Substitutions in a minibinder against ribonuclease VapC

The starting design was a 90-residue minibinder set against ribonuclease VapC from unclassified Candidatus Micrarchaeota. Every structure and every verdict on binding here came from computation, not measurement.

Target sequence: MPTANNAVFVDSAFFIALIREKDENHQRAVELMDSSKGCLLFTSDIVFSEVVTFLQRKDGSRKACAVVGLLLKSDIEILYGGFDDFGEAISLMDNYNFLSFCDALSIVLANRNKTRKILSFDGDFDKIKGIERVY

Starting design: EEEEEEDDEEYIEAAEKFVKKLSKELWDEYKSSDDIADALYEVVEDLTDKQFKLFRKKLKKYLKGKNLEKNPIFLILLRPRSRSSRRRRR

Predicted structure:
Amino acid sequence: MPTANNAVFVDSAFFIALIREKDENHQRAVELMDSSKGCLLFTSDIVFSEVVTFLQRKDGSRKACAVVGLLLKSDIEILYGGFDDFGEAISLMDNYNFLSFCDALSIVLANRNKTRKILSFDGDFDKIKGIERVY
Amino acid sequence: EEEEEEDDEEYIEAAEKFVKKLSKELWDEYKSSDDIADALYEVVEDLTDKQFKLFRKKLKKYLKGKNLEKNPIFLILLRPRSRSSRRRRR
């Protein structure tokens, strides 16, 4: 059984760093992704949306569709937020005013999946109790 | 057995052609993740899950021991999916 200790949630900034060669964290993202082969990787539907939107604006629709289509073919599991998860995300934003809705919902979904580790280059996650940022 | 081997062989052949296109001569043009993602998606977008598994197996074998296996698109794409589709047996 891969335990919750082997489960890792992947945020938008990590995907963007991994995909975009010019990102300042690109090389580190590649190293972390390569070393994560023994882990169960999860992300959220809203992270997916944010990545698609960002890539479309920066690199065009063709690249965004190609990369996102390949994400859908991968073994990275997408967690989907429901009504109750949205309520929890809003409550979390009320406690941590620096969180975007995407980050808040992602944390809620990671917690629901018993996943405390988050692959992210966003230091704001360090301010949240119960989250272990991997960078 | 019931894989319709003729259709699967066409996709395996396409995968081999794609992998050969990534050969050393063409790699510099595809080294950016942008170009690789586009080219790969065109090959895989219409594959069934079964055909994709065969394609992925061939691609993994080609990439073994090459710097290409560290490319971020391949790091994303080549993770197996088989267990996620079977969530009922635990």

The binder's second helix lay along the target helix carrying Arg62 to Lys73. Binder Ala37, Leu40 and Tyr41 covered its nonpolar face, while binder Asp34, Asp38 and Glu42 formed salt bridges at its basic end. From the binder's fourth helix, Pro72, Leu75, Ile76 and Leu77 met a largely hydrophobic surface, and Arg79 in the following loop paired with target Asp75. Each mutant below was made from the best design so far, called the parent, and compared with it.

1. The binder bearing Asp38 to Val and Glu42 to Asp was predicted to stick better than the parent. Position 38 gave up a salt bridge with target Arg62 and rested against target Lys63 and Ala66, while Asp42 preserved its own bridge to Arg62. Nonpolar contact near Ala66 may have been the gain, though neither substitution was tested alone. This mutant became the parent.

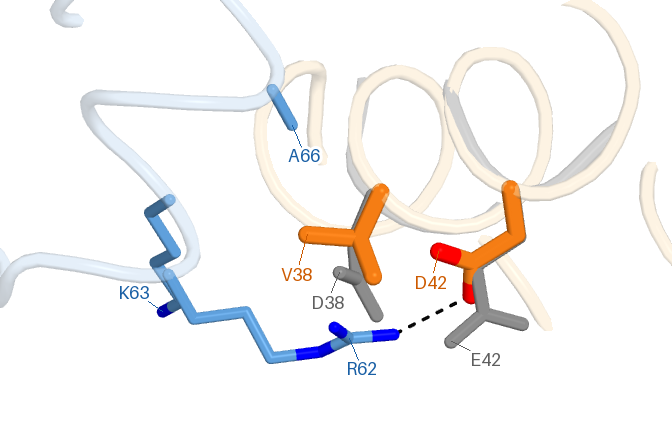
Asp38 to Val and Glu42 to Asp, with old side chains gray, new ones orange, and target Arg62, Lys63 and Ala66 blue. Dashes in these pictures mark polar contacts in a single prediction; the discussion ignores those that don't recur across predictions.

2. Glu45 to Asp with Ser82 to Pro: no real change in predicted binding. Either acid at position 45 only grazed target Lys73. Pro82, in the binder's tail, made closer contact with target Leu40 to no evident benefit, and the parent was kept.

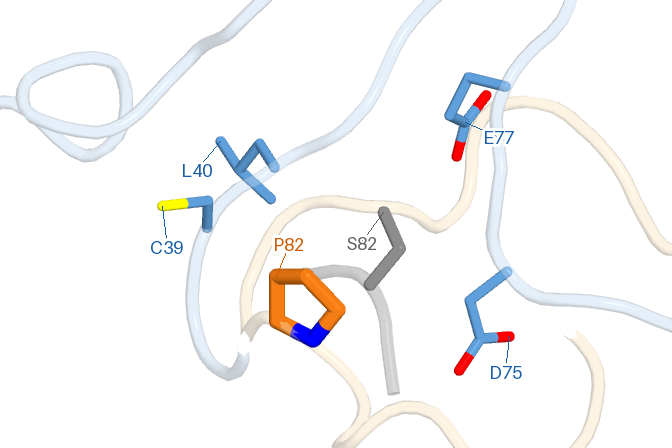
Ser82 to Pro beside target Cys39, Leu40, Asp75 and Glu77.

3. Consider Tyr41 to Asp, which hurt predicted binding. The tyrosine had spread over target Ala66, Gly69 and Leu70, whereas aspartate reached only Ala66. Alanine and glycine leave a shallow patch on a helix that suits a broad ring, and a short, charged group probably covered it poorly.

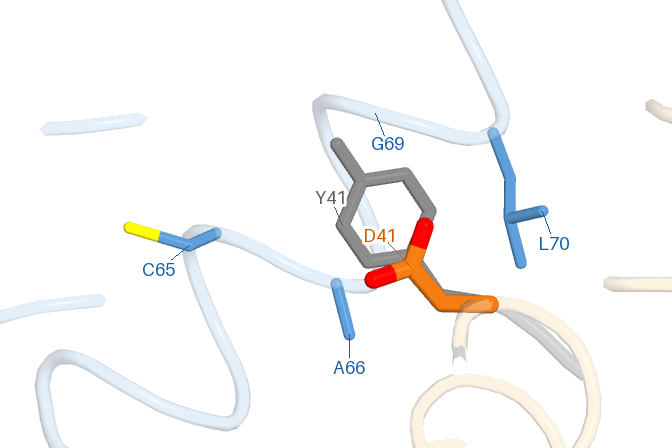
Tyr41 to Asp facing target Ala66, Gly69 and Leu70.

4. With Ala37 to Met and Ile76 to His, modelled binding suffered greatly. The mutant could not be placed reliably on the target. In the parent, Ala37 had touched target Val67, and Ile76 had met target Leu18 and Leu71. Crowding at the first site or polarity at the second could have been responsible.

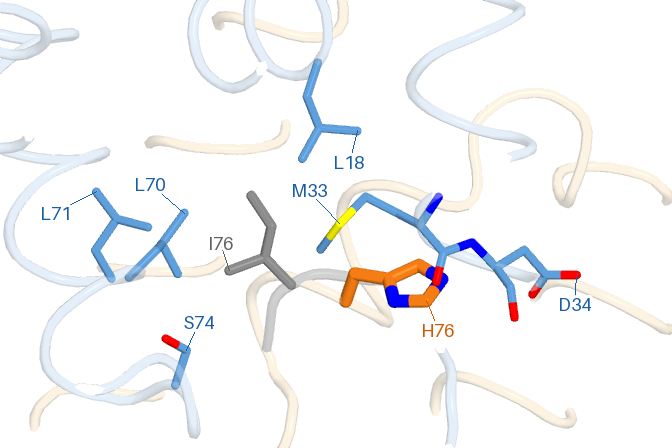
Ile76 to His near target Leu18, Met33 and Leu71.

5. The binder carrying Tyr41 to Leu and Ser82 to Ala was expected to hold less well than the parent. Leu41 retained target Ala66 and Gly69, but both it and binder Leu77 lost target Leu70. Ala82 gained contact with target Leu40. Together with mutant 3, this suggested that position 41 needed reach as well as hydrophobicity.

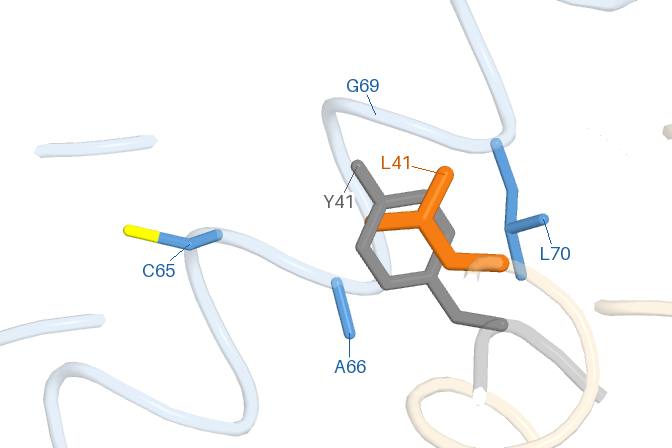
Tyr41 to Leu opposite target Ala66, Gly69 and Leu70.

6. Arg81 to Lys with Ser84 to Asn: much the same computed binding. Position 81 lost a backbone hydrogen bond to target Asp75, and position 84 lost its faint contact with target Glu77. A new salt bridge from binder Arg56 to Asp75 may have compensated. Neither substitution was retained.

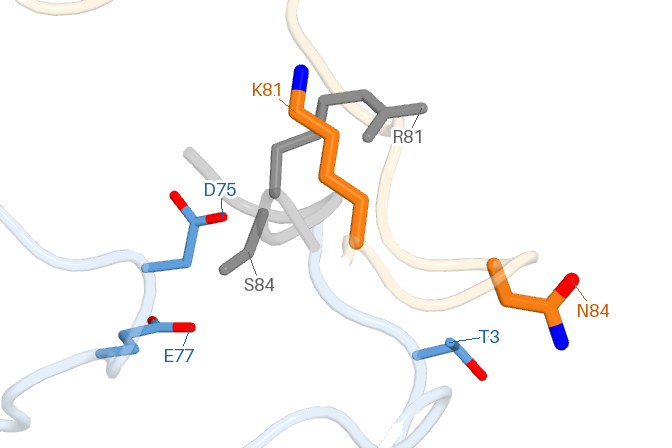
Arg81 to Lys and Ser84 to Asn with target Thr3, Asp75 and Glu77.

7. Take Val38 to Pro and Lys70 to Arg, which left predicted binding about level. Pro38 still touched target Ala66 and exchanged target Lys63 for Arg62, while Arg70 preserved a loop salt bridge to target Asp34. Elsewhere, binder Ala37 lost target Val67 and binder Arg79 settled against target Asp75. The parent stood.

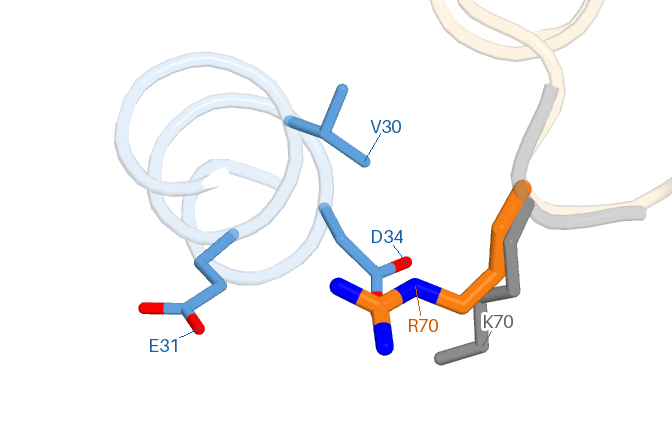
Lys70 to Arg near target Val30, Glu31 and Asp34.

8. In the case of Ser33 to Glu and Leu75 to Tyr, predicted binding suffered. No dependable bound arrangement emerged. Leu75 had lain against target Met33 and Asp34, where tyrosine may have been too bulky. Ser33 had brushed target Ile19 and Glu21, so repulsion between glutamates was also possible.

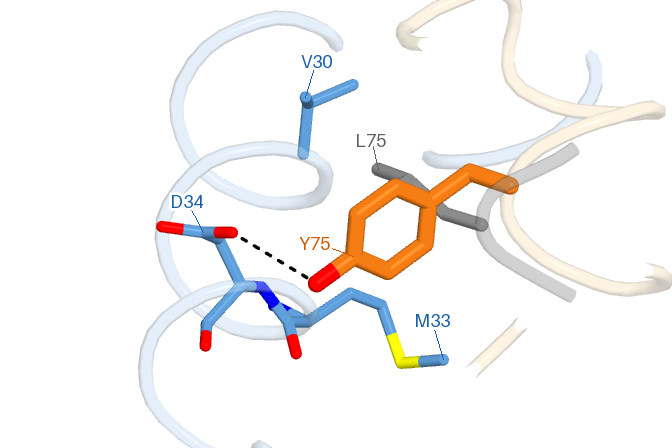
Leu75 to Tyr beside target Val30, Met33 and Asp34.

9. The binder bearing Ile76 to Ala and Pro80 to Glu was predicted to stick far worse than the parent, and its placement was uncertain. Alanine probably could not fill the space by target Leu18 and Leu71. Removing Pro80, which had leaned on target Lys37, may also have loosened the loop.

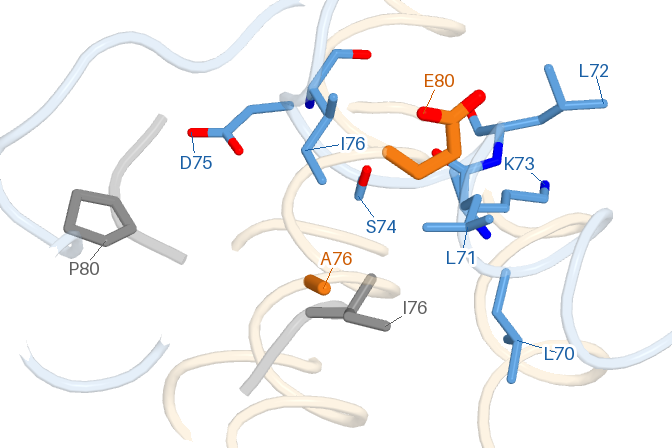
Ile76 to Ala and Pro80 to Glu, superimposed on the parent's pose, with target Leu70 through Ile76.

10. Tyr41 to Asp with Pro72 to Leu: a far weaker binder in the prediction, with no trustworthy position on the target. Asp41 alone had done less harm in mutant 3. Replacing Pro72, which had touched target Leu18 from the fourth helix, therefore seemed to add to the damage.

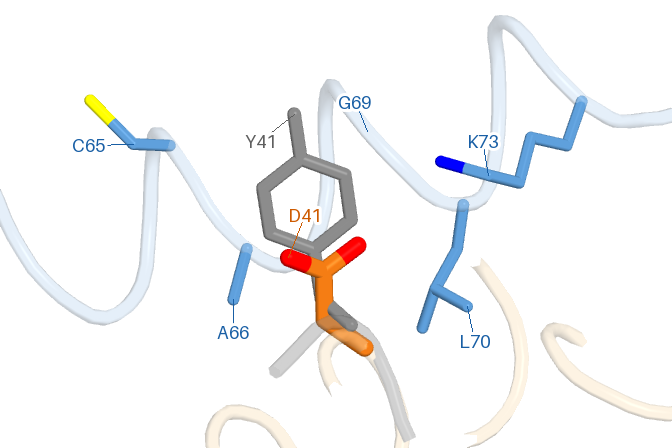
Tyr41 to Asp with target Ala66, Gly69, Leu70 and Lys73.

11. Consider Tyr41 to Lys, Leu75 to Tyr and Ser84 to Ala, which together hurt modelled binding badly. The new contacts could not be read with confidence. Ser84 had scarcely reached target Glu77, so the likelier causes were losing the ring over target Gly69 and adding bulk beside target Met33.

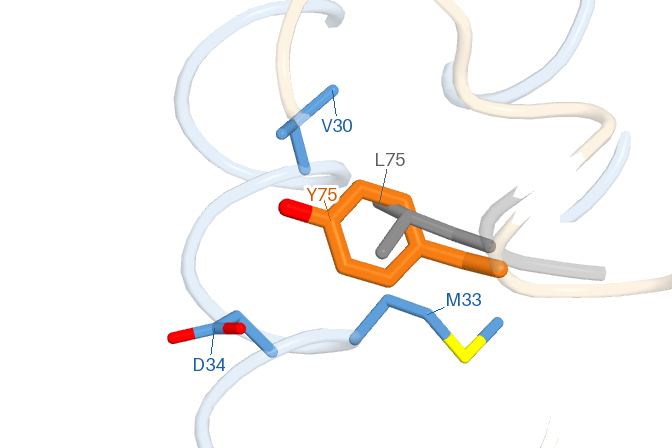
Leu75 to Tyr facing target Val30, Met33 and Asp34.

12. With Leu75 to Phe and Leu77 to Thr, computed binding declined. Phe75 held target Met33 but lost target Asp34, and the smaller Thr77 hardly reached target Leu70. Binder Lys70 also lost its salt bridge to that aspartate, and binder Ala37 parted from target Val67. Either leucine may have helped seat the wider interface.

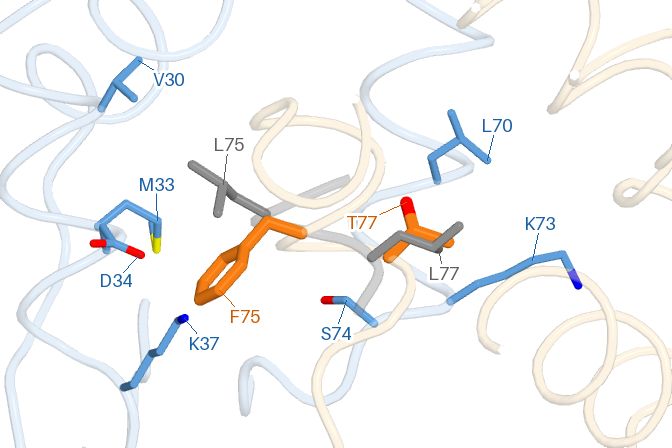
Leu75 to Phe and Leu77 to Thr near target Met33, Asp34 and Leu70.

13. The binder bearing Asp34 to Thr was predicted to hold better than the parent. Both side chains lay against target Lys63, but the aspartate had also sat close to target Asp59. Neutral threonine probably relieved that repulsion while preserving the contact. It was carried forward.

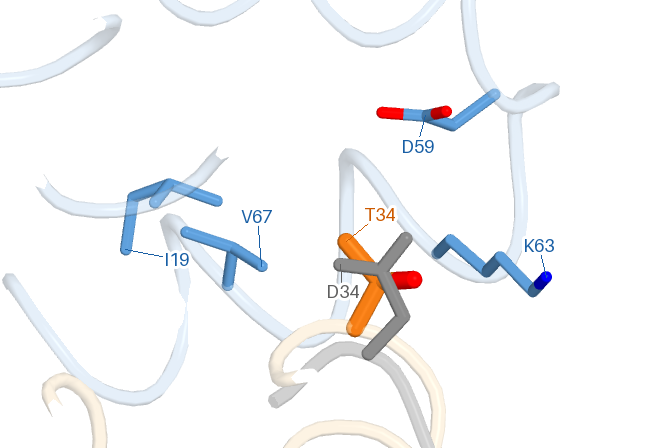
Binder Asp34 to Thr among target Ile19, Asp59, Lys63 and Val67.

14. Ser33 to Asn, Glu45 to Lys and Ile76 to Leu: a better binder by prediction. Asn33 kept the hydrogen bonds to target Glu21, nestled against that residue, and added a hydrogen bond to the backbone of target Ile19. Leu76 retained target Leu71 but exchanged target Leu18 and Met33 for Ser74, and binder Pro72 gained target Val30. Position 45 still only skimmed target Lys73. The credit could not be divided, and all three substitutions entered the parent.

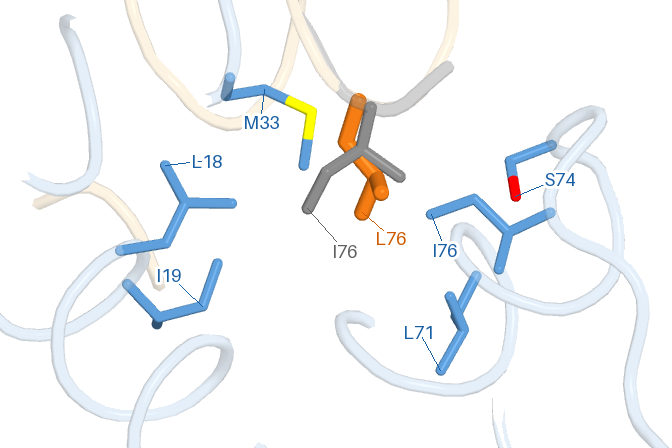
Binder Ile76 to Leu among target Leu18, Met33, Leu71 and Ser74.

15. Take Asp35 to Glu, Asp42 to Asn and Leu77 to Tyr, which sharply weakened predicted binding. Positions 35 and 42 lost their salt bridges to target Lys63 and Arg62, respectively. Tyr77 kept target Leu70 but lost target Lys73. Binder Asn33 also lost a hydrogen bond to target Glu21, and binder Leu76 left target Ser74. Lost charge pairing, an awkward ring or both could have contributed.

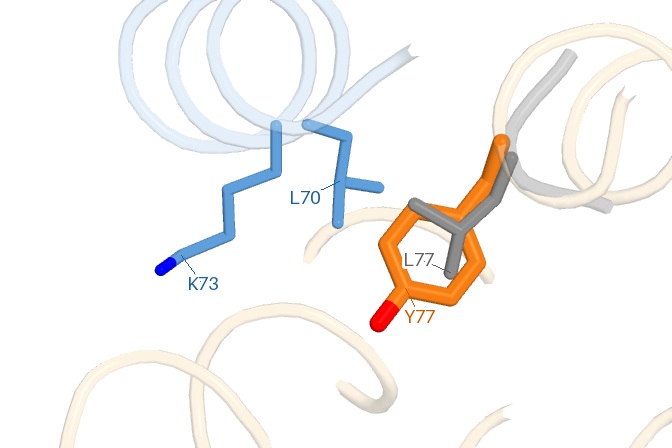
Leu77 to Tyr beside target Leu70 and Lys73.

16. As for Ala37 to Glu, Lys45 to Gln and Arg79 to Ser, modelled binding fell steeply. Arg79 had hydrogen-bonded to target Ser36 and Cys39, lain against target Leu41 and paired with target Asp75; serine kept almost none of this. Glu37 bridged to target Lys63 but brought charge against target Val67 and Leu70, probably at a cost. Gln45 remained peripheral. Some contacts formed elsewhere, but binder Asn33 lost much of its hold on target Ile19 and Glu21.

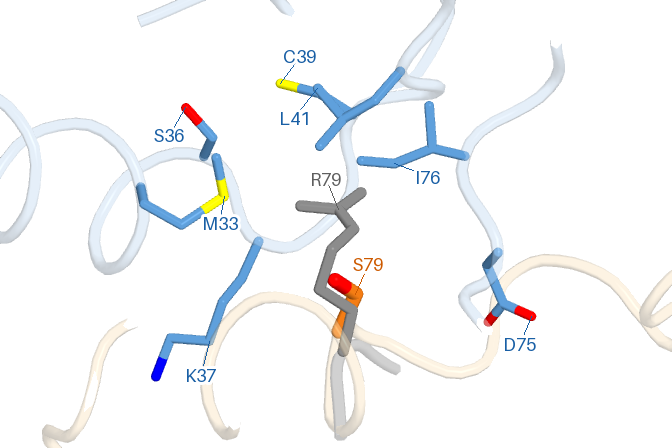
Arg79 to Ser near target Ser36, Cys39, Leu41 and Asp75.

17. The binder carrying Asp35 to Glu and Leu47 to Ala was predicted to stick better than the parent. Glu35 gave up the salt bridge to target Lys63, and loop position 47 only grazed target Lys73 before and after. The contacts did not explain the gain. Both substitutions were kept.

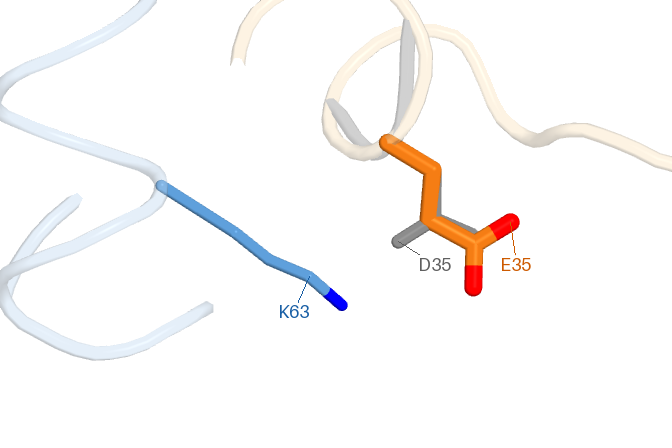
Asp35 to Glu beside target Lys63.

Mutant 17 was the best design overall, with a confidently modelled interface and far better predicted binding than the start. It combined the substitutions of mutants 1, 13, 14 and 17.

Final design: EEEEEEDDEEYIEAAEKFVKKLSKELWDEYKSNTEIAVALYDVVKDATDKQFKLFRKKLKKYLKGKNLEKNPIFLLLLRPRSRSSRRRRR

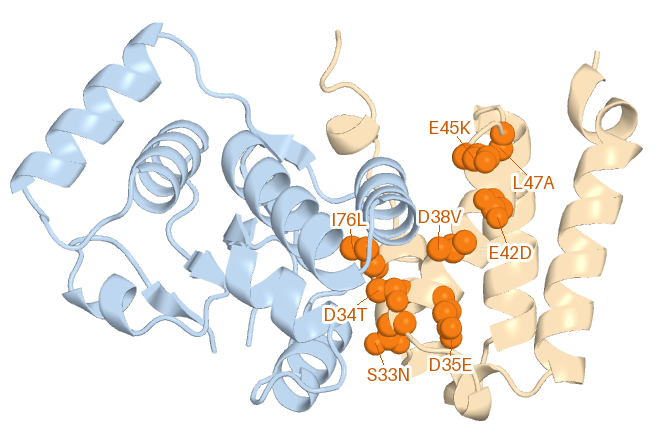
The final complex, with the target pale blue, the binder pale orange, and side chains that differ from the start as orange spheres.

The predictions favored a closely fitted hydrophobic centre. On the binder's second helix, this meant a small alanine at 37, a compact nonpolar residue at 38, and tyrosine at 41 spanning target Ala66, Gly69 and Leu70. On the fourth helix, it meant proline at 72, leucine at 75 and 77, and leucine or isoleucine at 76. Around that centre, the favored design placed Asn33 by target Ile19 and Glu21, neutral Thr34 in place of an acid near target Asp59, an acid at 42 facing target Arg62, a base at 70 facing target Asp34, and Arg79 between target Asp75 and the nearby backbone.

The predictions disfavored aspartate at binder positions 34 and 41, the only lessons drawn from single substitutions. More tentatively, they argued against leucine or lysine at 41, bulk or charge at 37, leucine at 72, aromatic rings at 75 or 77, small or polar residues at 76 or 77, and removing the charge at 42 or 79.